# Residue replacements in a minibinder for a flavin reductase like protein

The target is a flavin reductase like domain-containing protein from Alphaproteobacteria.

Target sequence: MLQKQEYDVLHDTVSTFDERQVADALKTAMRQLASGVAVISTDQGGAWHGMTATSVISLSMDPPSVLVCINRTATIHGPLMEAGAFCINFLSGTQEEVCTVFSSKSRRGERFADGLWKVGPSHLPYHPLAVANIFCAVDQVHEYGTHSVVLSRVRHVTEGMSEKRSPMIYLDGRFIQP

Starting binder sequence: SSDDEEEIEIIIKVMVLLAMLQETKDPKERKRIKKELKELKKELEEFDEDGDHYQAAIQLMVMIDIALS

This is the structural model for those sequences.
């Protein structure tokens, strides 16, 4: 079990070569997914939380980092800040039900119940059928009005394990599947 | 650097406005947000292409264009 001090040491020993590999993977993913729909997922104290998100911004490749915007009233906000880590699961066009469940307050109890969510790096839940999974560690939090913009270091990017690479696209209040 | 801080503030404002646009259905508020996004896009266009935040600016401009389409 990693303690805070061991986490800090591991963070400090990340090599430039490893960061360039992560940066290349992040750049490739974001080129395809800039307008994509994602589920942000986290684990706080053994409890899984998630929400849909459509604004994920690659901030820098050195270090590889992203920004995500989270309404402070969203139920995931507190748990995510406490966990200090989260996964961005960019959905495929075939994952409409996942998107619907995570965007519905009345179906919150169903969110992780499809039997497919797995535990990944940093003990974070991730969906293996997503087009890409971006594993993040929170670095800085910027407050602006009703939202927090979370600057995060990218620790790992999965290649999509699905043979289908058609992302789910959000356009003008609708989800578009090419 | 102060240029970096200024660019990050613009990025944050755009990200929040895009999120608010997803959250509100009020036509008057949506129109106000879209107008602000158009103005901020002009600021994003002024980012130094050799600067650290140029790629973020490009991505945000694409997202603004999609939101305004």
């Amino acid at each position: 079990m990693l303690q805070k001090q061991e986490y800090d040491v591991l963070h400090d020993t990340v090599s430039t070569f490893d960061e360039r590999q992560v940066a290349d993977a992040l750049k490739t993913a974001m080129r395809q997914l800039a307008s994509g729909v994602a589920v942000i997922s986290t684990d706080q104290g053994g409890a899984w939380h998630g929400m849909t998100a459509t604004s994920v911004i690659s901030l820098s490749m050195d270090p590889p980092s992203v920004l995500v915007c989270i309404n402070r009233t969203a139920t995931i906000h507190g748990p995510l800040m406490e966990a200090g880590a989260f996964c961005i699961n960019f959905l495929s066009g075939t994952q409409e039900e996942v998107c619907t469940v995570f965007s519905s307050k009345s179906r919150r109890g169903e969110r992780f119940a499809d039997g497919l969510w797995k535990v990944g790096p940093s003990h974070l839940p991730y969906h293996p059928l997503a087009v890409a999974n971006i594993f993040c560690a929170v670095d800085q939090v910027h407050e602006y009005g009703t939202h927090s913009v979370v600057l995060s270091r990218v620790r790992h990017v999965t290649e999509g394990m699905s043979e289908k690479r058609s992302p789910m696209i959000y356009l003008d209040g609708r989800f578009i599947q090419p | 650097s102060s240029d970096d801080e200024e660019e990050i503030e613009i990025i944050i404002k755009v990200m929040v406005l895009l999120a608010m646009l997803q959250e509100t259905k009020d036509p008057k508020e949506r129109k106000r947000i879209k107008k602000e996004l158009k103005e901020l896009k002009k600021e994003l266009e002024e980012f130094d292409e050799d600067g650290d935040h140029y790629q973020a600016a490009i991505q945000l401009m694409v997202m603004i264009d999609i939101a305004l389409s």

All structures and binding effects described here are computed by a prediction model, not measured in the laboratory.

## Step 1: Leu60 to tryptophan

Tryptophan in place of the binder's Leu60 is predicted to be strongly deleterious. The leucine, in helix 3, packs against Ile57 on a target strand, whereas the variant has no reliable docked arrangement. The indole ring is probably too large for this spot. The starting design remains the parent sequence.

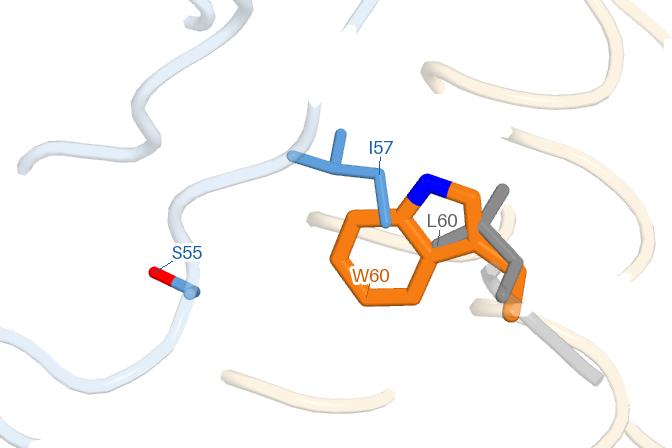
Tryptophan in place of Leu60 near target Ser55 and Ile57, with the old side chain gray, the new one orange and target residues blue. Each close-up shows one of several predicted models, with close polar atoms joined by dashes; only those that persist from model to model count as bonds in the text.

## Step 2: Ala56 to isoleucine

With isoleucine in place of Ala56, also in helix 3, the predicted effect is strongly deleterious. The alanine only grazes target Ile57, Ser58 and Leu59, while isoleucine packs against Ile57 and Leu59. Added contact does not explain a loss, though a branched side chain might prevent the helix from seating closely. Alanine stays.

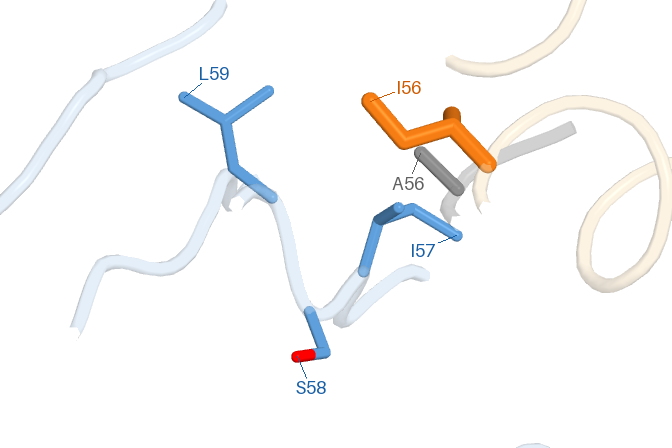
Isoleucine in place of Ala56, with target Ile57, Ser58 and Leu59.

## Step 3: Gln22 to glutamate

Glutamate in place of Gln22, in helix 1, is predicted to be beneficial. Glutamine hydrogen-bonds to target Thr54 and Tyr170 and rests against that tyrosine. Glutamate, similar in shape but negatively charged, merely brushes Thr54, and binder Ala19 also loses its packing on target Cys69. The contacts do not account for the gain. Glu22 enters the parent sequence.

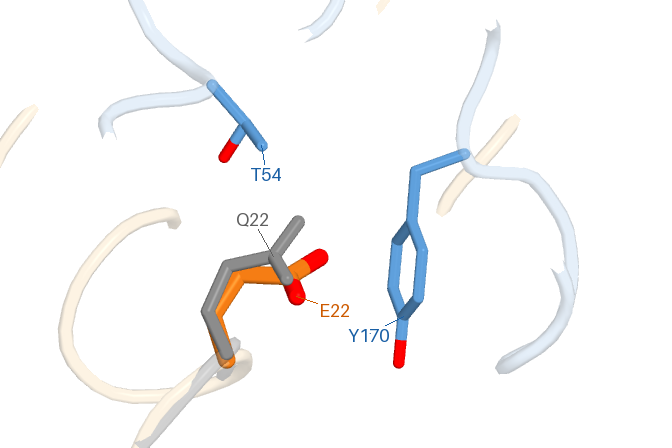
Glutamate in place of Gln22, with target Thr54 and Tyr170.

## Step 4: Ala19 to isoleucine, Glu23 to leucine, Gln59 to glutamate

This step puts isoleucine in place of Ala19, leucine in place of Glu23 and glutamate in place of Gln59, a combination predicted to be strongly deleterious. No dependable complex emerges, and the set is dropped.

In the parent sequence, Ala19 lightly touches target Cys69 and His147, and Glu23 hydrogen-bonds to target Asn71 and His147. Binder Gln59 packs against target Ala34 and Ile57 and bonds to the backbone of Val56 and Ser58. Leucine's side chain cannot hydrogen-bond, and glutamate lacks glutamine's amide donor, but blame cannot be assigned to any one replacement.

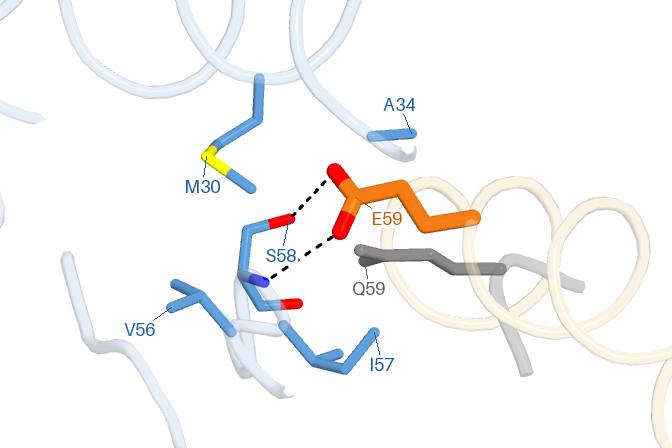
Glutamate in place of Gln59, with target Met30, Ala34, Val56, Ile57 and Ser58.

## Step 5: Val16 to threonine, Glu22 to proline, Glu23 to arginine

Threonine in place of Val16, proline in place of Glu22 and arginine in place of Glu23 are together predicted to be strongly deleterious. The model cannot place this binder with confidence, and nothing is kept. Each change in helix 1 is a plausible cause. Threonine brings a hydroxyl where valine packs against target Tyr144 and His147, proline tends to break helices, and arginine reverses the charge facing target Asn71 and His147.

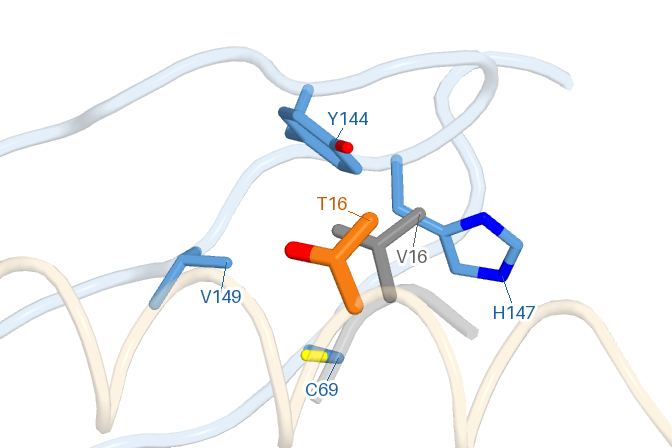
Threonine in place of Val16, with target Cys69, Tyr144, His147 and Val149.

## Step 6: Lys13 to arginine, Glu23 to glutamine, Gln59 to leucine, Ile66 to leucine

Here the binder carries arginine in place of Lys13, glutamine in place of Glu23, and leucine in place of both Gln59 and Ile66. The result is predicted to be strongly deleterious, with no trustworthy binding mode, so the parent sequence stands.

The replacements at Lys13, which lies against target Tyr144, and Ile66, which skims target Ser35 and Leu171, are chemically mild. Losing Glu23's charge or Gln59's hydrogen bonds to the target backbone seems likelier to matter, although neither is tested alone.

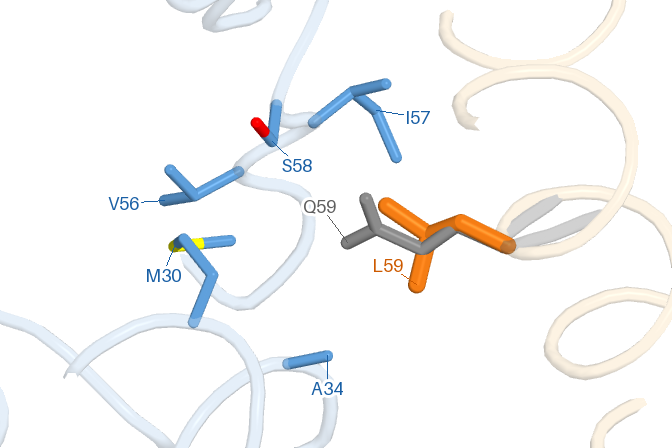
Leucine in place of Gln59, laid onto the earlier design's pose, with target Met30, Ala34, Val56, Ile57 and Ser58.

## Step 7: Val16 to asparagine

On its own, asparagine in place of Val16 is predicted to be strongly deleterious. Valine's packing against target Tyr144 and His147 gives way to an uncertain placement of the whole binder. A polar amide is probably costly to bury against these rings, and asparagine is also a poor helix former. The replacement is discarded.

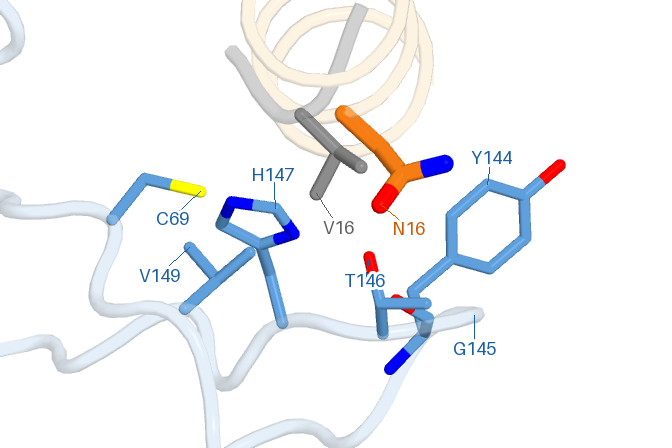
Asparagine in place of Val16, with target Cys69, Tyr144, Gly145, Thr146, His147 and Val149.

## Step 8: Ile12 to alanine, Met20 to glutamate, Leu60 to methionine, Ile66 to arginine

Alanine in place of Ile12, glutamate in place of Met20, methionine in place of Leu60 and arginine in place of Ile66 are jointly predicted to be deleterious. Ala12 keeps isoleucine's contacts with target Tyr144 and Val149 but no longer reaches His142. Glu20 trades a glancing contact with target His147 for a hydrogen bond to Thr146. Met60 still meets target Ile57, while Arg66 grazes Ser35 and leaves Leu171.

Binder Ile8 and Ile11 gain packing on target His142 and Leu67, respectively. Reduced hydrophobic bulk at position 12 may outweigh these gains, but it is not isolated. The set is dropped.

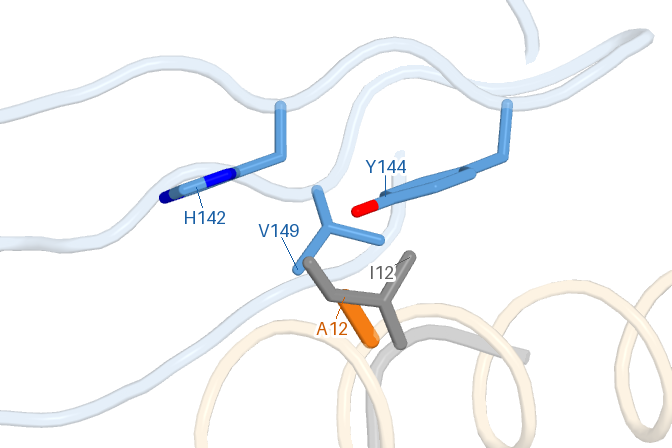
Alanine in place of Ile12, with target His142, Tyr144 and Val149.

## Step 9: Ile11 to serine, Glu23 to arginine, Ile66 to tyrosine

Combining serine in place of Ile11, arginine in place of Glu23 and tyrosine in place of Ile66 is predicted to be strongly deleterious. No convincing complex forms, and none is retained. Both isoleucines are peripheral: Ile11 brushes target Leu59 and Leu67, and Ile66 brushes Ser35 and Leu171. Suspicion falls on Glu23, since every variant altering it has lost a reliable pose, though always with other replacements present.

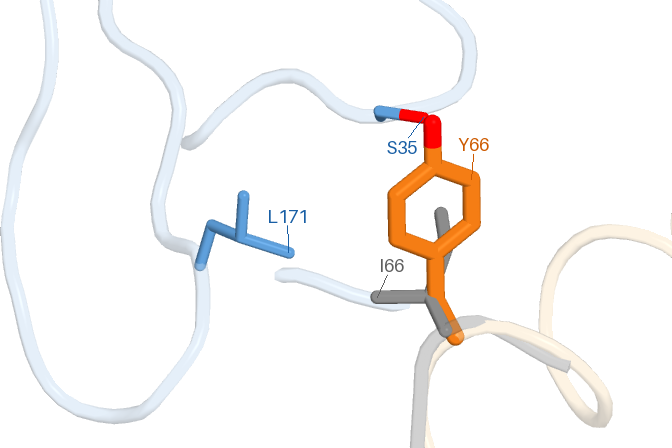
Tyrosine in place of Ile66, laid onto the earlier design's pose, with target Ser35 and Leu171.

## Step 10: Lys13 to glutamate

The prediction for glutamate in place of Lys13 is deleterious. Both side chains pack against target Tyr144, and glutamate adds a hydrogen bond to it, so the contacts leave the loss unexplained. Lysine's longer aliphatic stem or positive charge may suit the aromatic ring better. Lys13 remains.

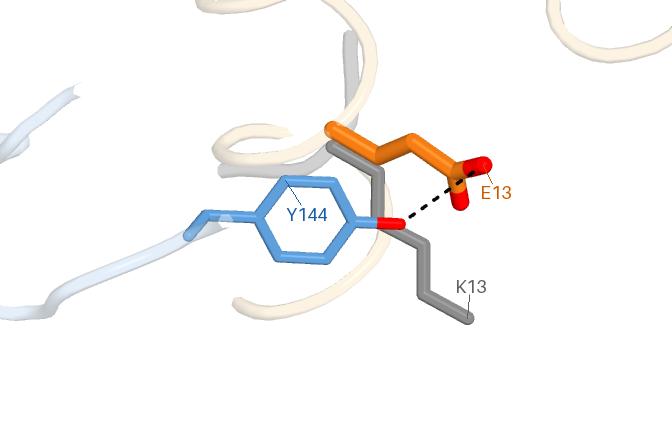
Glutamate in place of Lys13, with target Tyr144.

## Step 11: Ile8 to leucine

Leucine in place of Ile8, early in helix 1, is predicted to be beneficial. Isoleucine has no persistent target contact, whereas leucine just reaches target Leu67 and His142. Branching farther from the backbone may extend the hydrophobic face and favor the helix. Leu8 joins the parent sequence.

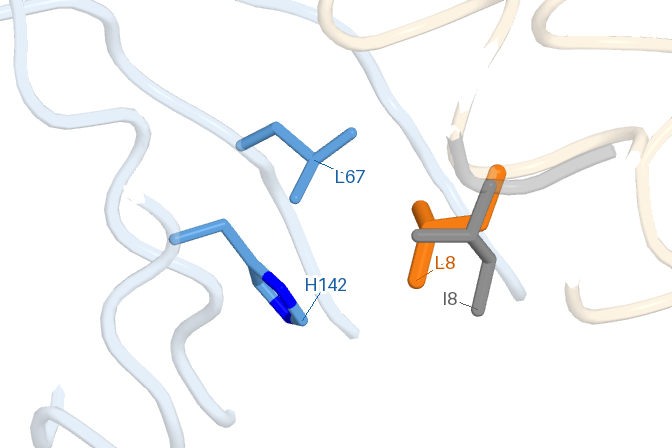
Leucine in place of Ile8, with target Leu67 and His142.

## Step 12: Ile10 to valine, His53 to tyrosine, Met63 to lysine

Taken together, valine in place of Ile10, tyrosine in place of His53 and lysine in place of Met63 are predicted to be neutral. Position 10 stays off the interface, and either ring at loop position 53 packs against target Leu59.

In helix 3, Lys63 keeps methionine's contact with target Ile57, gives up Ser55 and hydrogen-bonds to the backbone of Ala34 and Thr54. Binder Gln59 gains a bond to target Ser58 but loses its Ala34 packing and Val56 backbone bond. These exchanges may cancel, and the parent sequence is unchanged.

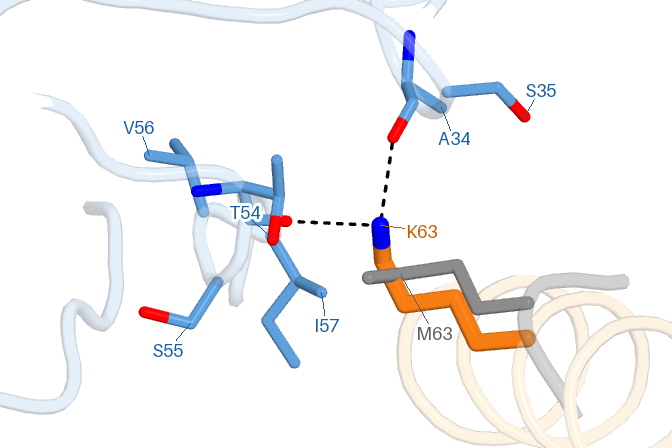
Lysine in place of Met63, with target Ala34, Ser35, Thr54, Ser55, Val56 and Ile57.

## Step 13: Thr24 to serine, His53 to tyrosine, Val62 to asparagine

Serine in place of Thr24, tyrosine in place of His53 and asparagine in place of Val62 make a set predicted to be beneficial. Tyr53 packs against target Leu59 as histidine does. Neither loop position 24 nor position 62 in helix 3 holds a consistent target contact, before or after. The contacts offer no clear explanation, and all three are carried forward.

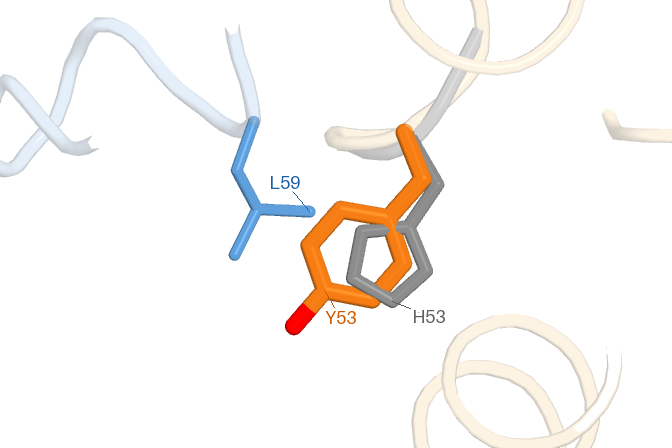
Tyrosine in place of His53, with target Leu59.

## Step 14: Glu7 to asparagine, Val16 to alanine, Leu60 to alanine, Met63 to lysine

With asparagine in place of Glu7, alanine in place of both Val16 and Leu60, and lysine in place of Met63, the predicted effect is beneficial. Position 7 stays clear of the target. Ala16 retains target Tyr144 but loses His147, and Ala60 lets go of Ile57. Lys63 again packs against Ile57 and bonds to the backbone of Ala34 and Thr54, probably through their carbonyls.

Elsewhere, binder Leu8 gains target Leu151, and binder Leu17 gains Tyr144. Binder Met15 shifts from target Val68 and Val149 to Ser55, and binder Gln59 leaves Ala34. Smaller side chains may let the helices settle differently, but no single replacement can be credited. All four enter the parent sequence.

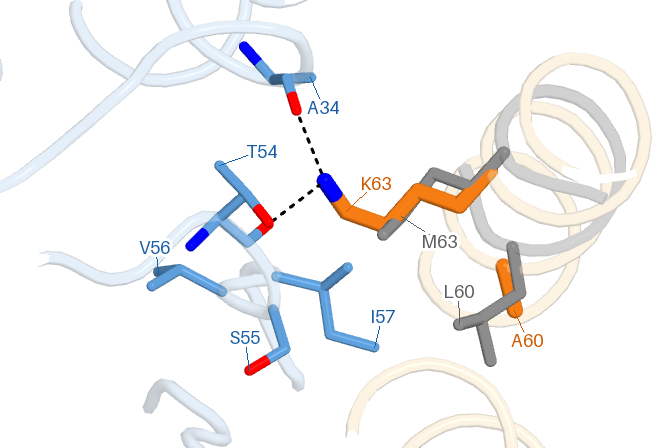
Lysine in place of Met63 and alanine in place of Leu60, with target Ala34, Thr54, Ser55, Val56 and Ile57.

## Step 15: Met15 to histidine

Histidine in place of Met15, in helix 1, is predicted to be deleterious. It keeps target Ile57 and Leu67 but loses Ser55. Helix 3 is affected too: binder Ala56 loses target Leu59, and binder Gln59 loses its Ile57 packing and a bond to Ser58. A rigid, polar ring probably fits this hydrophobic patch less well than flexible methionine, which stays.

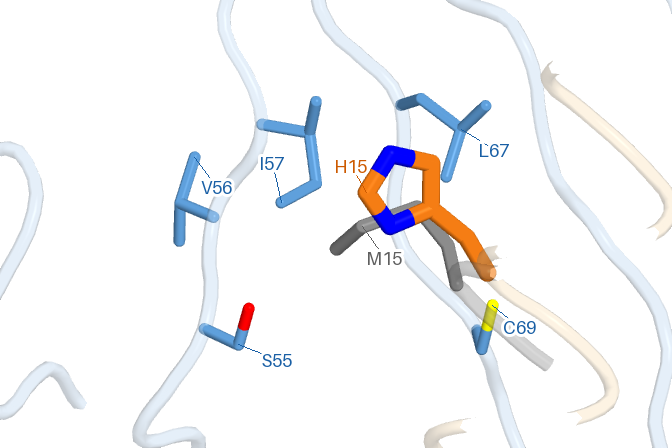
Histidine in place of Met15, with target Ser55, Val56, Ile57, Leu67 and Cys69.

## The final design

The best design comes from step 14 and is predicted to be far better than the start, with a confidently modelled interface. It carries Asn7, Leu8, Ala16, Glu22, Ser24, Tyr53, Ala60, Asn62 and Lys63. In this complex, Glu22 hydrogen-bonds to target Thr54 and Asn62 to target Ser35.

Final binder sequence: SSDDEENLEIIIKVMALLAMLEESKDPKERKRIKKELKELKKELEEFDEDGDYYQAAIQAMNKIDIALS

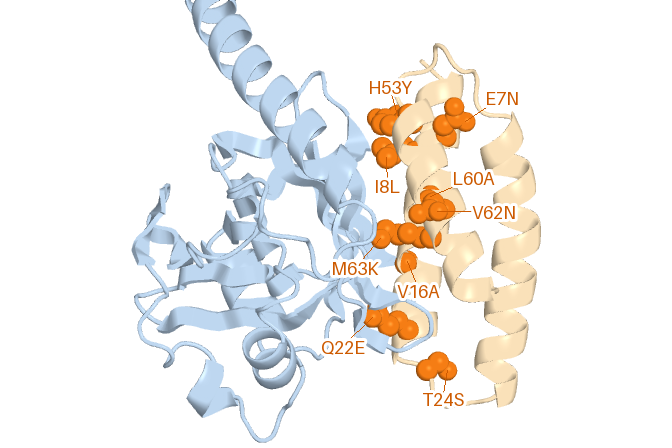
The whole final complex, with the target pale blue, the binder pale orange and side chains that differ from the start as orange spheres.

## What this target wants from a binder

The predictions favor nonpolar packing from helix 1 across the target's strands. Binder Leu8 meets target Leu59 and Leu151, Ile12 meets His142 and Val149, and Met15 meets Ile57 and Leu67. Target Tyr144 is covered by binder Lys13, Leu17 and a small nonpolar residue at position 16. At the other end, binder Tyr53 and Ala56 lie against target Leu59, and Ile66 against Leu171.

The favored polar contacts run from binder Glu22 to target Thr54, Glu23 to Asn71 and His147, Gln59 to Ser58, and Lys63 to the backbone of Ala34 and Thr54. Support for the last three comes only from combined replacements.

On the binder, the predictions argue against isoleucine at 56, tryptophan at 60, asparagine at 16, histidine at 15 and glutamate at 13. An extra contact or hydrogen bond does not by itself mean better predicted binding.